A serine at the start of a helix, flanked by an aspartate and a leucine, marked the site on the Act minimal PKS acyl carrier protein from Actinomycetes. Everything here about structure and binding came from computer prediction, and none of it was tested in an assay.

The target sequence: MSTIMTIDELRRILVACAGGDEDAPELAGDFSAANFEDLGYDSLALIETASRIQQDFGVTVPEEQLIDLETPQELIDIVNSRLAGAAS

The starting design, an 89-residue minibinder: SDQEFMDAAISIMRDVKAAFLAGDADGVVAATKKLRDFLGAQPMTDQVAEVIGLSVFFLNDIVKKSDDPKLNKKIKKLASEIKGILDNN

Folding the sequences together gives this model.
Amino acid sequence: MSTIMTIDELRRILVACAGGDEDAPELAGDFSAANFEDLGYDSLALIETASRIQQDFGVTVPEEQLIDLETPQELIDIVNSRLAGAAS
Amino acid sequence: SDQEFMDAAISIMRDVKAAFLAGDADGVVAATKKLRDFLGAQPMTDQVAEVIGLSVFFLNDIVKKSDDPKLNKKIKKLASEIKGILDNN
Repeated sequence: MSTIMTIDELRRILVACAGGDEDAPELAGDFSAANFEDLGYDSLALIETASRIQQDFGVTVPEEQLIDLETPQELIDIVNSRLAGAAS
Repeated sequence: SDQEFMDAAISIMRDVKAAFLAGDADGVVAATKKLRDFLGAQPMTDQVAEVIGLSVFFLNDIVKKSDDPKLNKKIKKLASEIKGILDNN
């Protein structure tokens, strides 16, 4: 059984990496469809997030996918697809 | 280690961003040169190549957000030099 990255796990990573506040209203609840830029996450924040995901889940997010990334749901889908492939 | 290398590159990118937000154009150029020199001193591996690509992505984002054409010209030149590390190996 492969582990998955949930929205709650991504929330914790986003708060830790970009200096976000876990009390920030834009990260409360389901932010999975929001645009990263509207959440206050720029290119460096996404790079830091990808580094932390590699540490926590052993998954590398390819740079070409990171460049085109707009929403947290897209990141979740990329990570969970690679976790499923790694388990195989 | 790969994580130490990534962490060091991120630290330099943070310095670039901090200088940019402070309006310190000379500081942006200096920190970007530090990033170029750091990446160029590495033996080429798949991870070094990936971090070079991420650094170019970051610098292009700075250029997109900057209204300073003189700074943008310097950052674009440094980003091209950073991307060019891939071509020399």

All mutations were on the binder, and residues given three-letter names are the target's unless marked otherwise. The binder's first helix lay along Leu44, Ile47, Glu48, Ser51 and Gln55 and reached Asp42, while its third faced Ser43, Leu44, Ile47, Glu63 and Ile67. Each variant was built on and compared with the parent, the best design up to that point.

The first variant changed lysine 17 to asparagine and phenylalanine 58 to tryptophan. Both original residues touched Leu44, and the lysine formed a salt bridge with Asp42. Binding after these mutations was predicted to be far weaker. The tryptophan added Ser43, but the salt bridge vanished and neighboring binder residues slipped off Leu44 and Ile47. The lost charge pair and the bulkier ring may both have contributed.

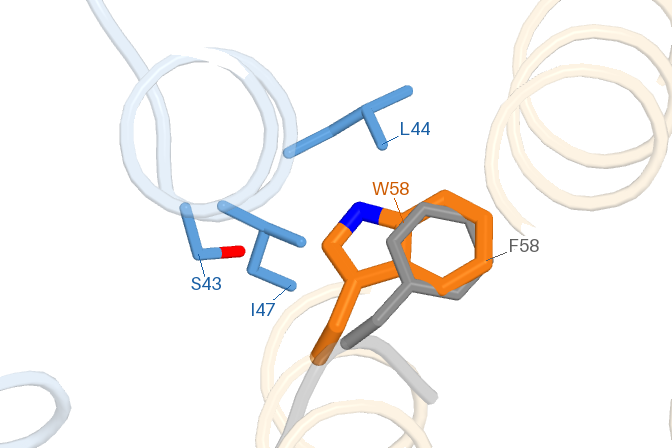
Phenylalanine 58 to tryptophan near Ser43, Leu44 and Ile47, with the old side chain gray, the new one orange and target residues blue. These views use one predicted model apiece and draw its polar contacts as dashes; only those that persist from model to model count as bonds in the text.

Next came phenylalanine 57 to aspartate and phenylalanine 58 to glutamate. The first ring had rested on Ser43, Ile47 and Ile67, the second on Leu44. For this variant, predicted binding deteriorated sharply. The model could not place it reliably, plausibly because charges suited this greasy patch on an acidic protein poorly.

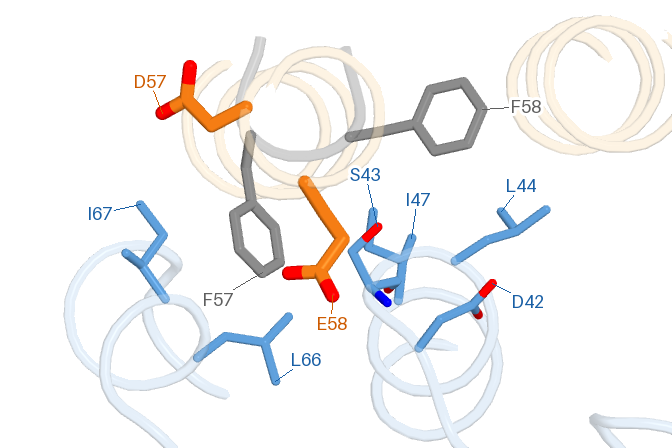
Phenylalanine 57 to aspartate and phenylalanine 58 to glutamate, overlaid on the parent's pose near Ser43, Leu44, Ile47 and Ile67.

Methionine 13 to isoleucine, at a position touching Leu44 and Ile47, was paired with phenylalanine 57 to tyrosine. One would expect this variant to bind more weakly than the parent. Both new side chains lost Ile47, suggesting that covering it mattered.

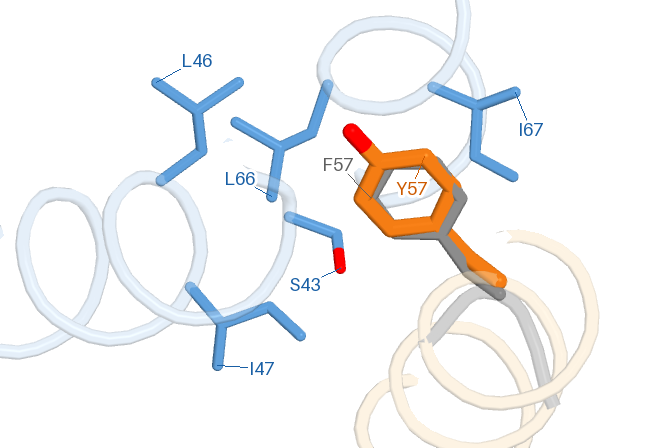
Phenylalanine 57 to tyrosine near Ser43, Ile47 and Ile67.

Another variant changed both phenylalanines, 57 and 58, to methionine. After this, the binder was predicted to bind more loosely. The methionines kept the old contacts, and the one at 57 added Leu66, but flexible chains may have packed less firmly than rings. Binder Asp61 also came near the like-charged Glu37.

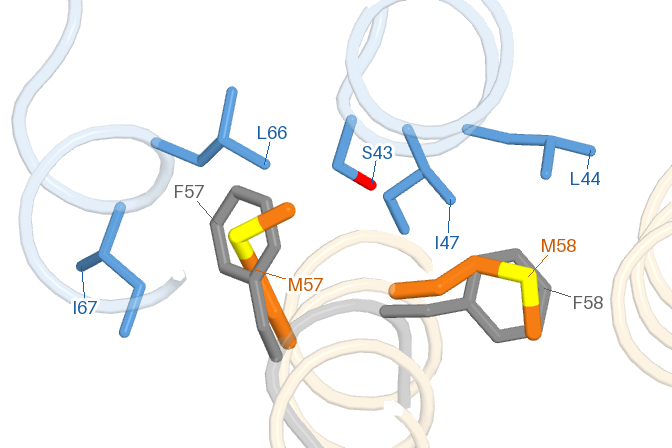
Phenylalanines 57 and 58 to methionine near Ser43, Leu44, Ile47 and Leu66.

Phenylalanine 58 to methionine returned with glutamate 50 to valine, replacing a residue that only grazed Thr60 through Glu63. According to the prediction, the binder was about as good at holding the target as before. The valine met Thr60, the methionine shifted from Leu44 to Ile47, and binder Gln47 hydrogen-bonded to Gln54. Methionine seemed tolerable at 58, unless those gains masked a cost.

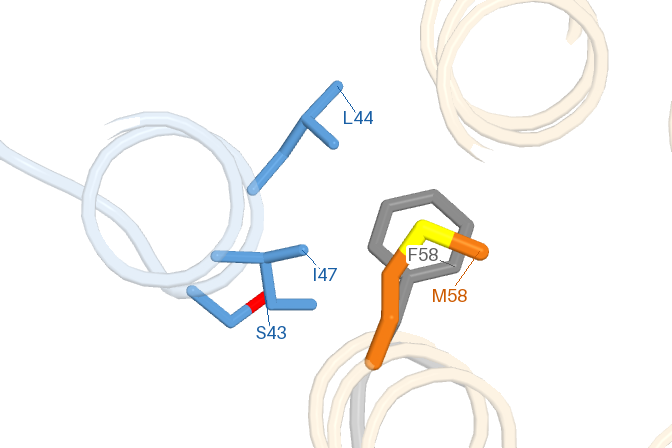
Phenylalanine 58 to methionine near Ser43, Leu44 and Ile47.

Phenylalanine 57 to leucine came with aspartate 61 to arginine. The aspartate had hydrogen-bonded to the side chain and backbone of Ser43. The predicted effect on binding was a large reduction, and no dependable pose emerged. Shrinking the ring and replacing the serine's partner were both plausible causes.

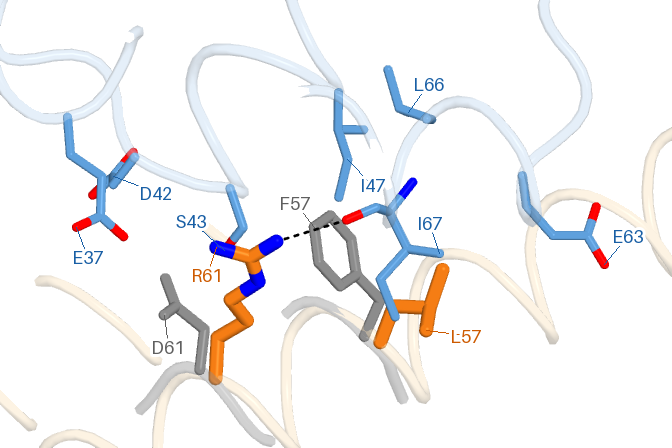
Phenylalanine 57 to leucine and aspartate 61 to arginine near Asp42, Ser43, Ile47 and Ile67.

Glutamine 3 to tyrosine was combined with phenylalanine 57 to tryptophan. The glutamine had hydrogen-bonded to Ser51 and touched Gln55. Binding after these mutations was predicted to be stronger, and this variant became the parent. The tyrosine kept only Gln55, while the tryptophan retained the phenylalanine's contacts and added Leu46 and Leu66. Binder Glu50 also gained a hydrogen bond to the Glu63 backbone. Fuller coverage of the hydrophobic patch was a reasonable explanation, though neither mutation was tested alone.

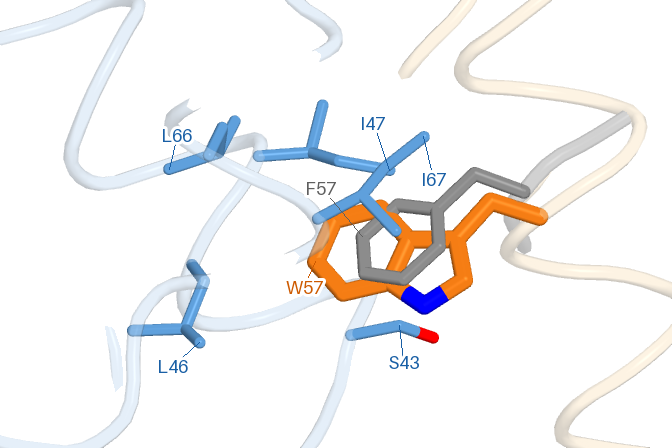
Phenylalanine 57 to tryptophan among Ser43, Leu46, Ile47, Leu66 and Ile67.

Tyrosine 3 to glutamate, beside Gln55, was then joined to phenylalanine 58 to tryptophan, over Leu44. For this variant, modelled binding deteriorated. The glutamate kept Gln55 and the larger ring again reached Ser43, but binder Trp57 lost Leu46 and binder Ile10 lost Ile47. The extra bulk may have unsettled nearby packing.

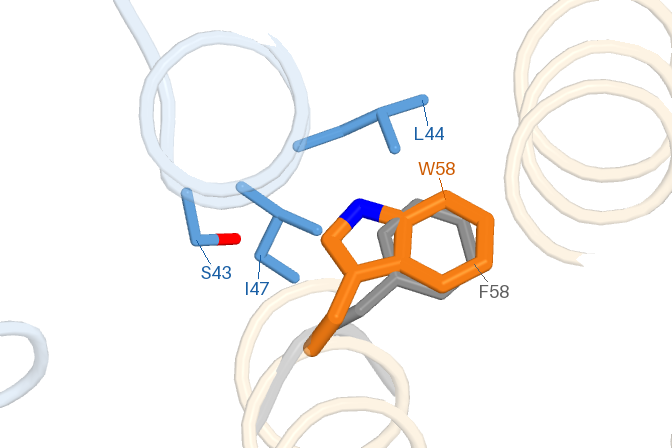
Phenylalanine 58 to tryptophan beside Ser43, Leu44 and Ile47.

Tyrosine 3 to glutamate was tried again with aspartate 61 to histidine. The aspartate had held Ser43 while lying near the like-charged Asp42. One would expect this variant to bind more weakly than the parent. The histidine removed that repulsion and still hydrogen-bonded to Ser43, though not its backbone. The mutation at 3, shared with the previous variant, may have been the liability.

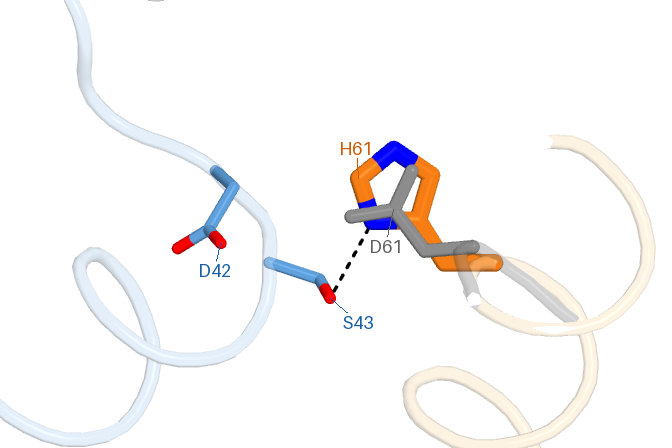
Aspartate 61 to histidine beside Asp42 and Ser43.

Glycine 53 to lysine, at a position just brushing Glu63, accompanied phenylalanine 58 to tyrosine. After these mutations, the binder was expected to bind about as before. The lysine lay against Glu63 without a salt bridge, and the tyrosine stayed on Leu44. Binder Asp61 lost its bond to the Ser43 backbone, apparently at little cost.

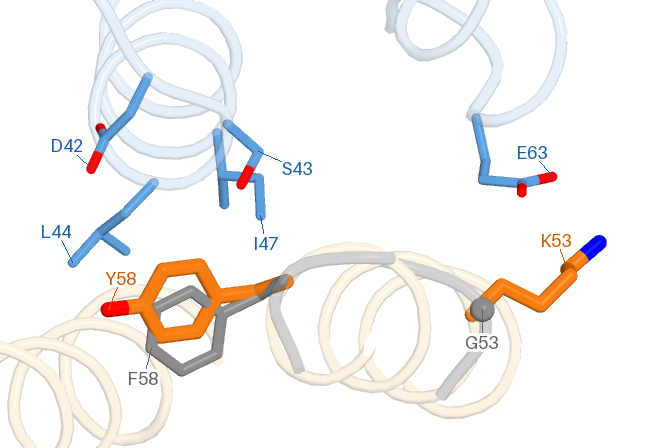
Phenylalanine 58 to tyrosine and glycine 53 to lysine near Ser43, Leu44 and Glu63.

Aspartate 7 to lysine, at the fringe of Ser51, was paired with phenylalanine 58 to leucine, over Leu44. According to the prediction, this made the binder worse at holding the target. The lysine found no lasting partner and the leucine still touched Leu44, so the contacts did not explain the decline.

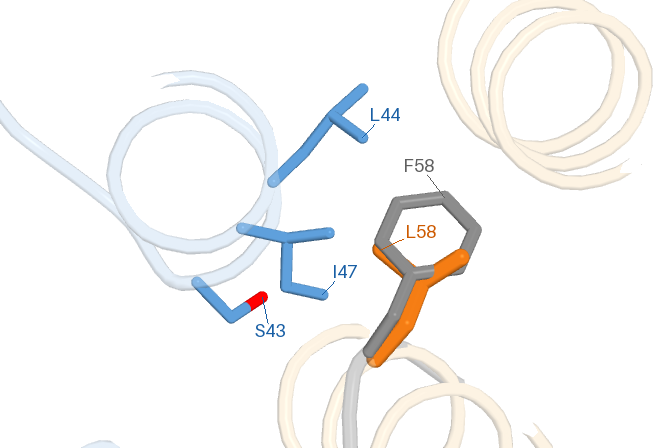
Phenylalanine 58 to leucine near Ser43, Leu44 and Ile47.

Leucine 54 to phenylalanine, against Ile47 and Glu63, came with aspartate 61 to alanine, at Ser43. The predicted effect on binding was a reduction. The ring added Leu66, but the alanine scarcely reached Ser43. Losing all hydrogen bonding from position 61 may have outweighed the added packing.

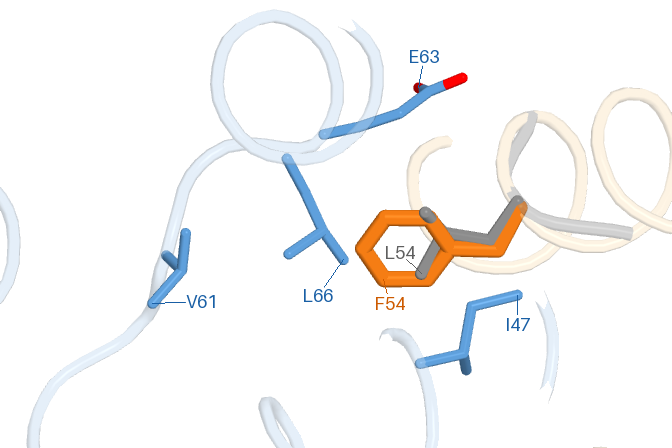
Leucine 54 to phenylalanine near Ile47, Glu63 and Leu66.

Glycine 53 to asparagine and leucine 54 to glutamate altered the same stretch facing Glu63 and Ile47. Binding after these mutations was predicted to be about the same. The asparagine touched Glu63 and the glutamate kept the leucine's partners, perhaps using its carbon chain while its charge stayed exposed. Binder Glu50 gained Pro62, and binder Ile10 lost Ile47.

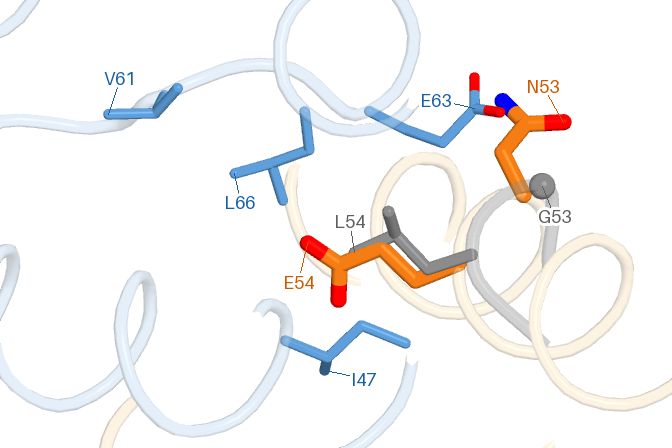
Leucine 54 to glutamate and glycine 53 to asparagine near Ile47 and Glu63.

Alanine 8 to arginine was combined with glutamate 50 to tyrosine. The alanine had no consistent target contact, while the glutamate lay against Glu63 and bonded to its backbone. For this variant, predicted binding improved, and it became the parent. The tyrosine covered Thr60, Val61 and Glu63 and hydrogen-bonded to the Val61 backbone, and binder Gln47 bonded to Gln54. A ring spanning this loop was the more visible explanation, although the arginine, which found no partner, could have helped through charge or helix stability.

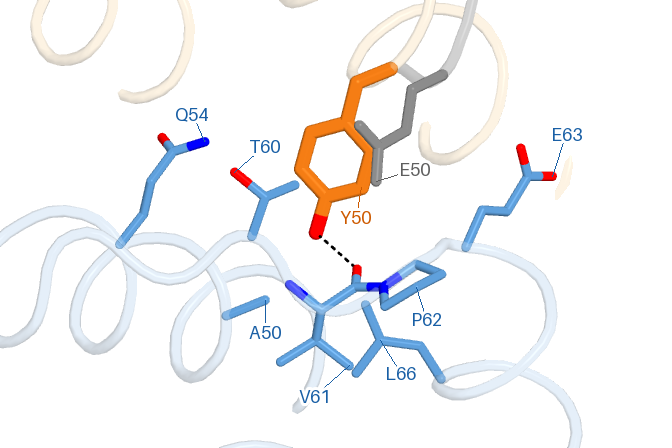
Glutamate 50 to tyrosine along Thr60, Val61, Pro62 and Glu63.

Glutamine 47 to leucine and tyrosine 50 to aspartate then replaced the residues touching Gln54 and that loop. One would expect this variant to bind more weakly than the parent. The leucine made no stable contact, and the aspartate gave up Thr60 and Val61 while sitting near the negative Glu63. Lost hydrogen bonds and repulsion probably both counted.

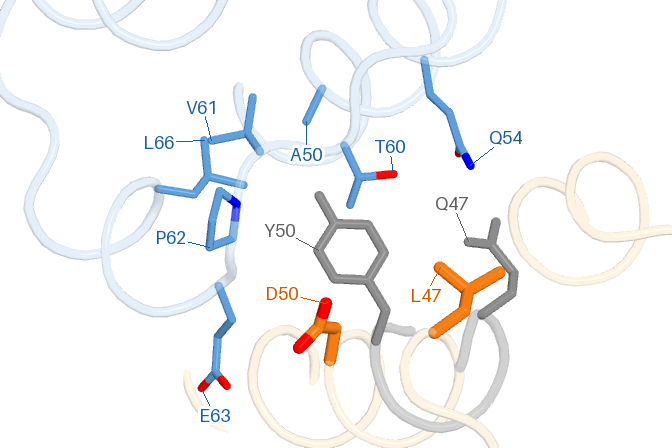
Tyrosine 50 to aspartate and glutamine 47 to leucine near Gln54, Thr60, Val61 and Glu63.

Tyrosine 3 to histidine was paired with isoleucine 10 to phenylalanine. In this parent the tyrosine touched Gln54 and Gln55, and the isoleucine touched Ile47 and Glu48. After these mutations, the binder was predicted to bind more loosely. The histidine kept only Gln55. The phenylalanine added Ser51, but binder Asp7 lost hydrogen bonds to Ser51 and Gln55, and binder Met13 lost Ile47, suggesting that the ring crowded the first helix.

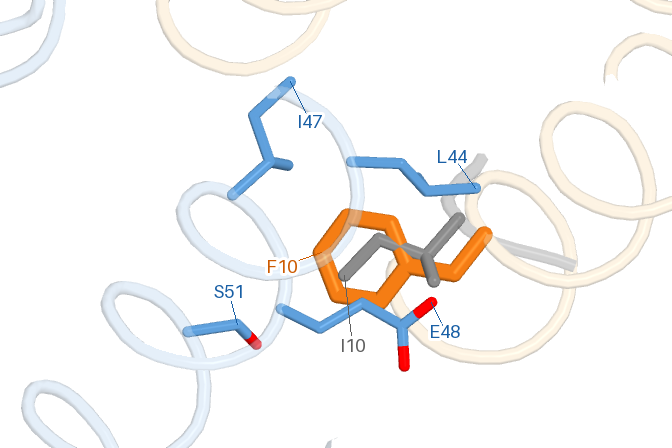
Isoleucine 10 to phenylalanine near Ile47, Glu48 and Ser51.

The best design overall carried glutamine 3 to tyrosine, alanine 8 to arginine, glutamate 50 to tyrosine and phenylalanine 57 to tryptophan. It was predicted to bind far better than the start, with a confidently modelled interface.

Its sequence: SDYEFMDRAISIMRDVKAAFLAGDADGVVAATKKLRDFLGAQPMTDQVAYVIGLSVWFLNDIVKKSDDPKLNKKIKKLASEIKGILDNN

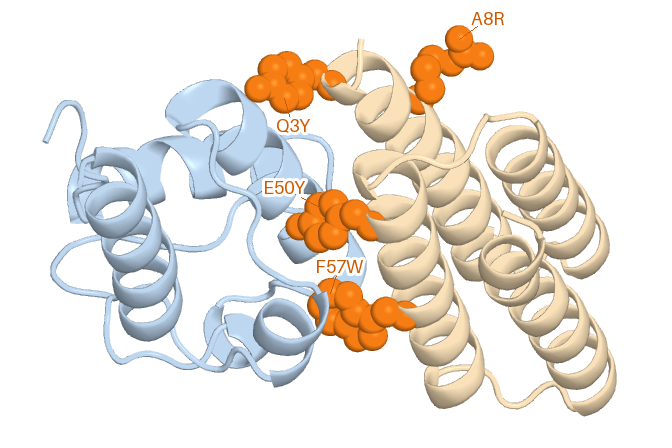
The final complex, with the target pale blue, the binder pale orange and side chains that differ from the start as orange spheres.

The predictions favored a hydrophobic center on the binder, with tryptophan at 57 spanning Leu46, Ile47, Leu66 and Ile67, isoleucine at 10 and methionine at 13 covering Ile47, and phenylalanine at 58 on Leu44. Tyrosine or methionine seemed acceptable at 58, and positions 53 and 54 tolerated polar residues. At the edges, the predictions favored tyrosine at 50 along the Thr60 loop and tyrosine at 3 against Gln54 and Gln55. The polar contacts worth keeping ran from binder Asp61 to Ser43, binder Lys17 to Asp42, binder Arg14 to Glu48, binder Asp7 to Ser51 and Gln55, and binder Gln47 to Gln54.

Because mutations came in pairs, the warnings remained inferences. The predictions disfavored acids at 57 and 58 or aspartate at 50, anything smaller than tryptophan at 57, extra bulk at 10 or tryptophan at 58, and replacing binder Tyr3, Lys17 or Asp61.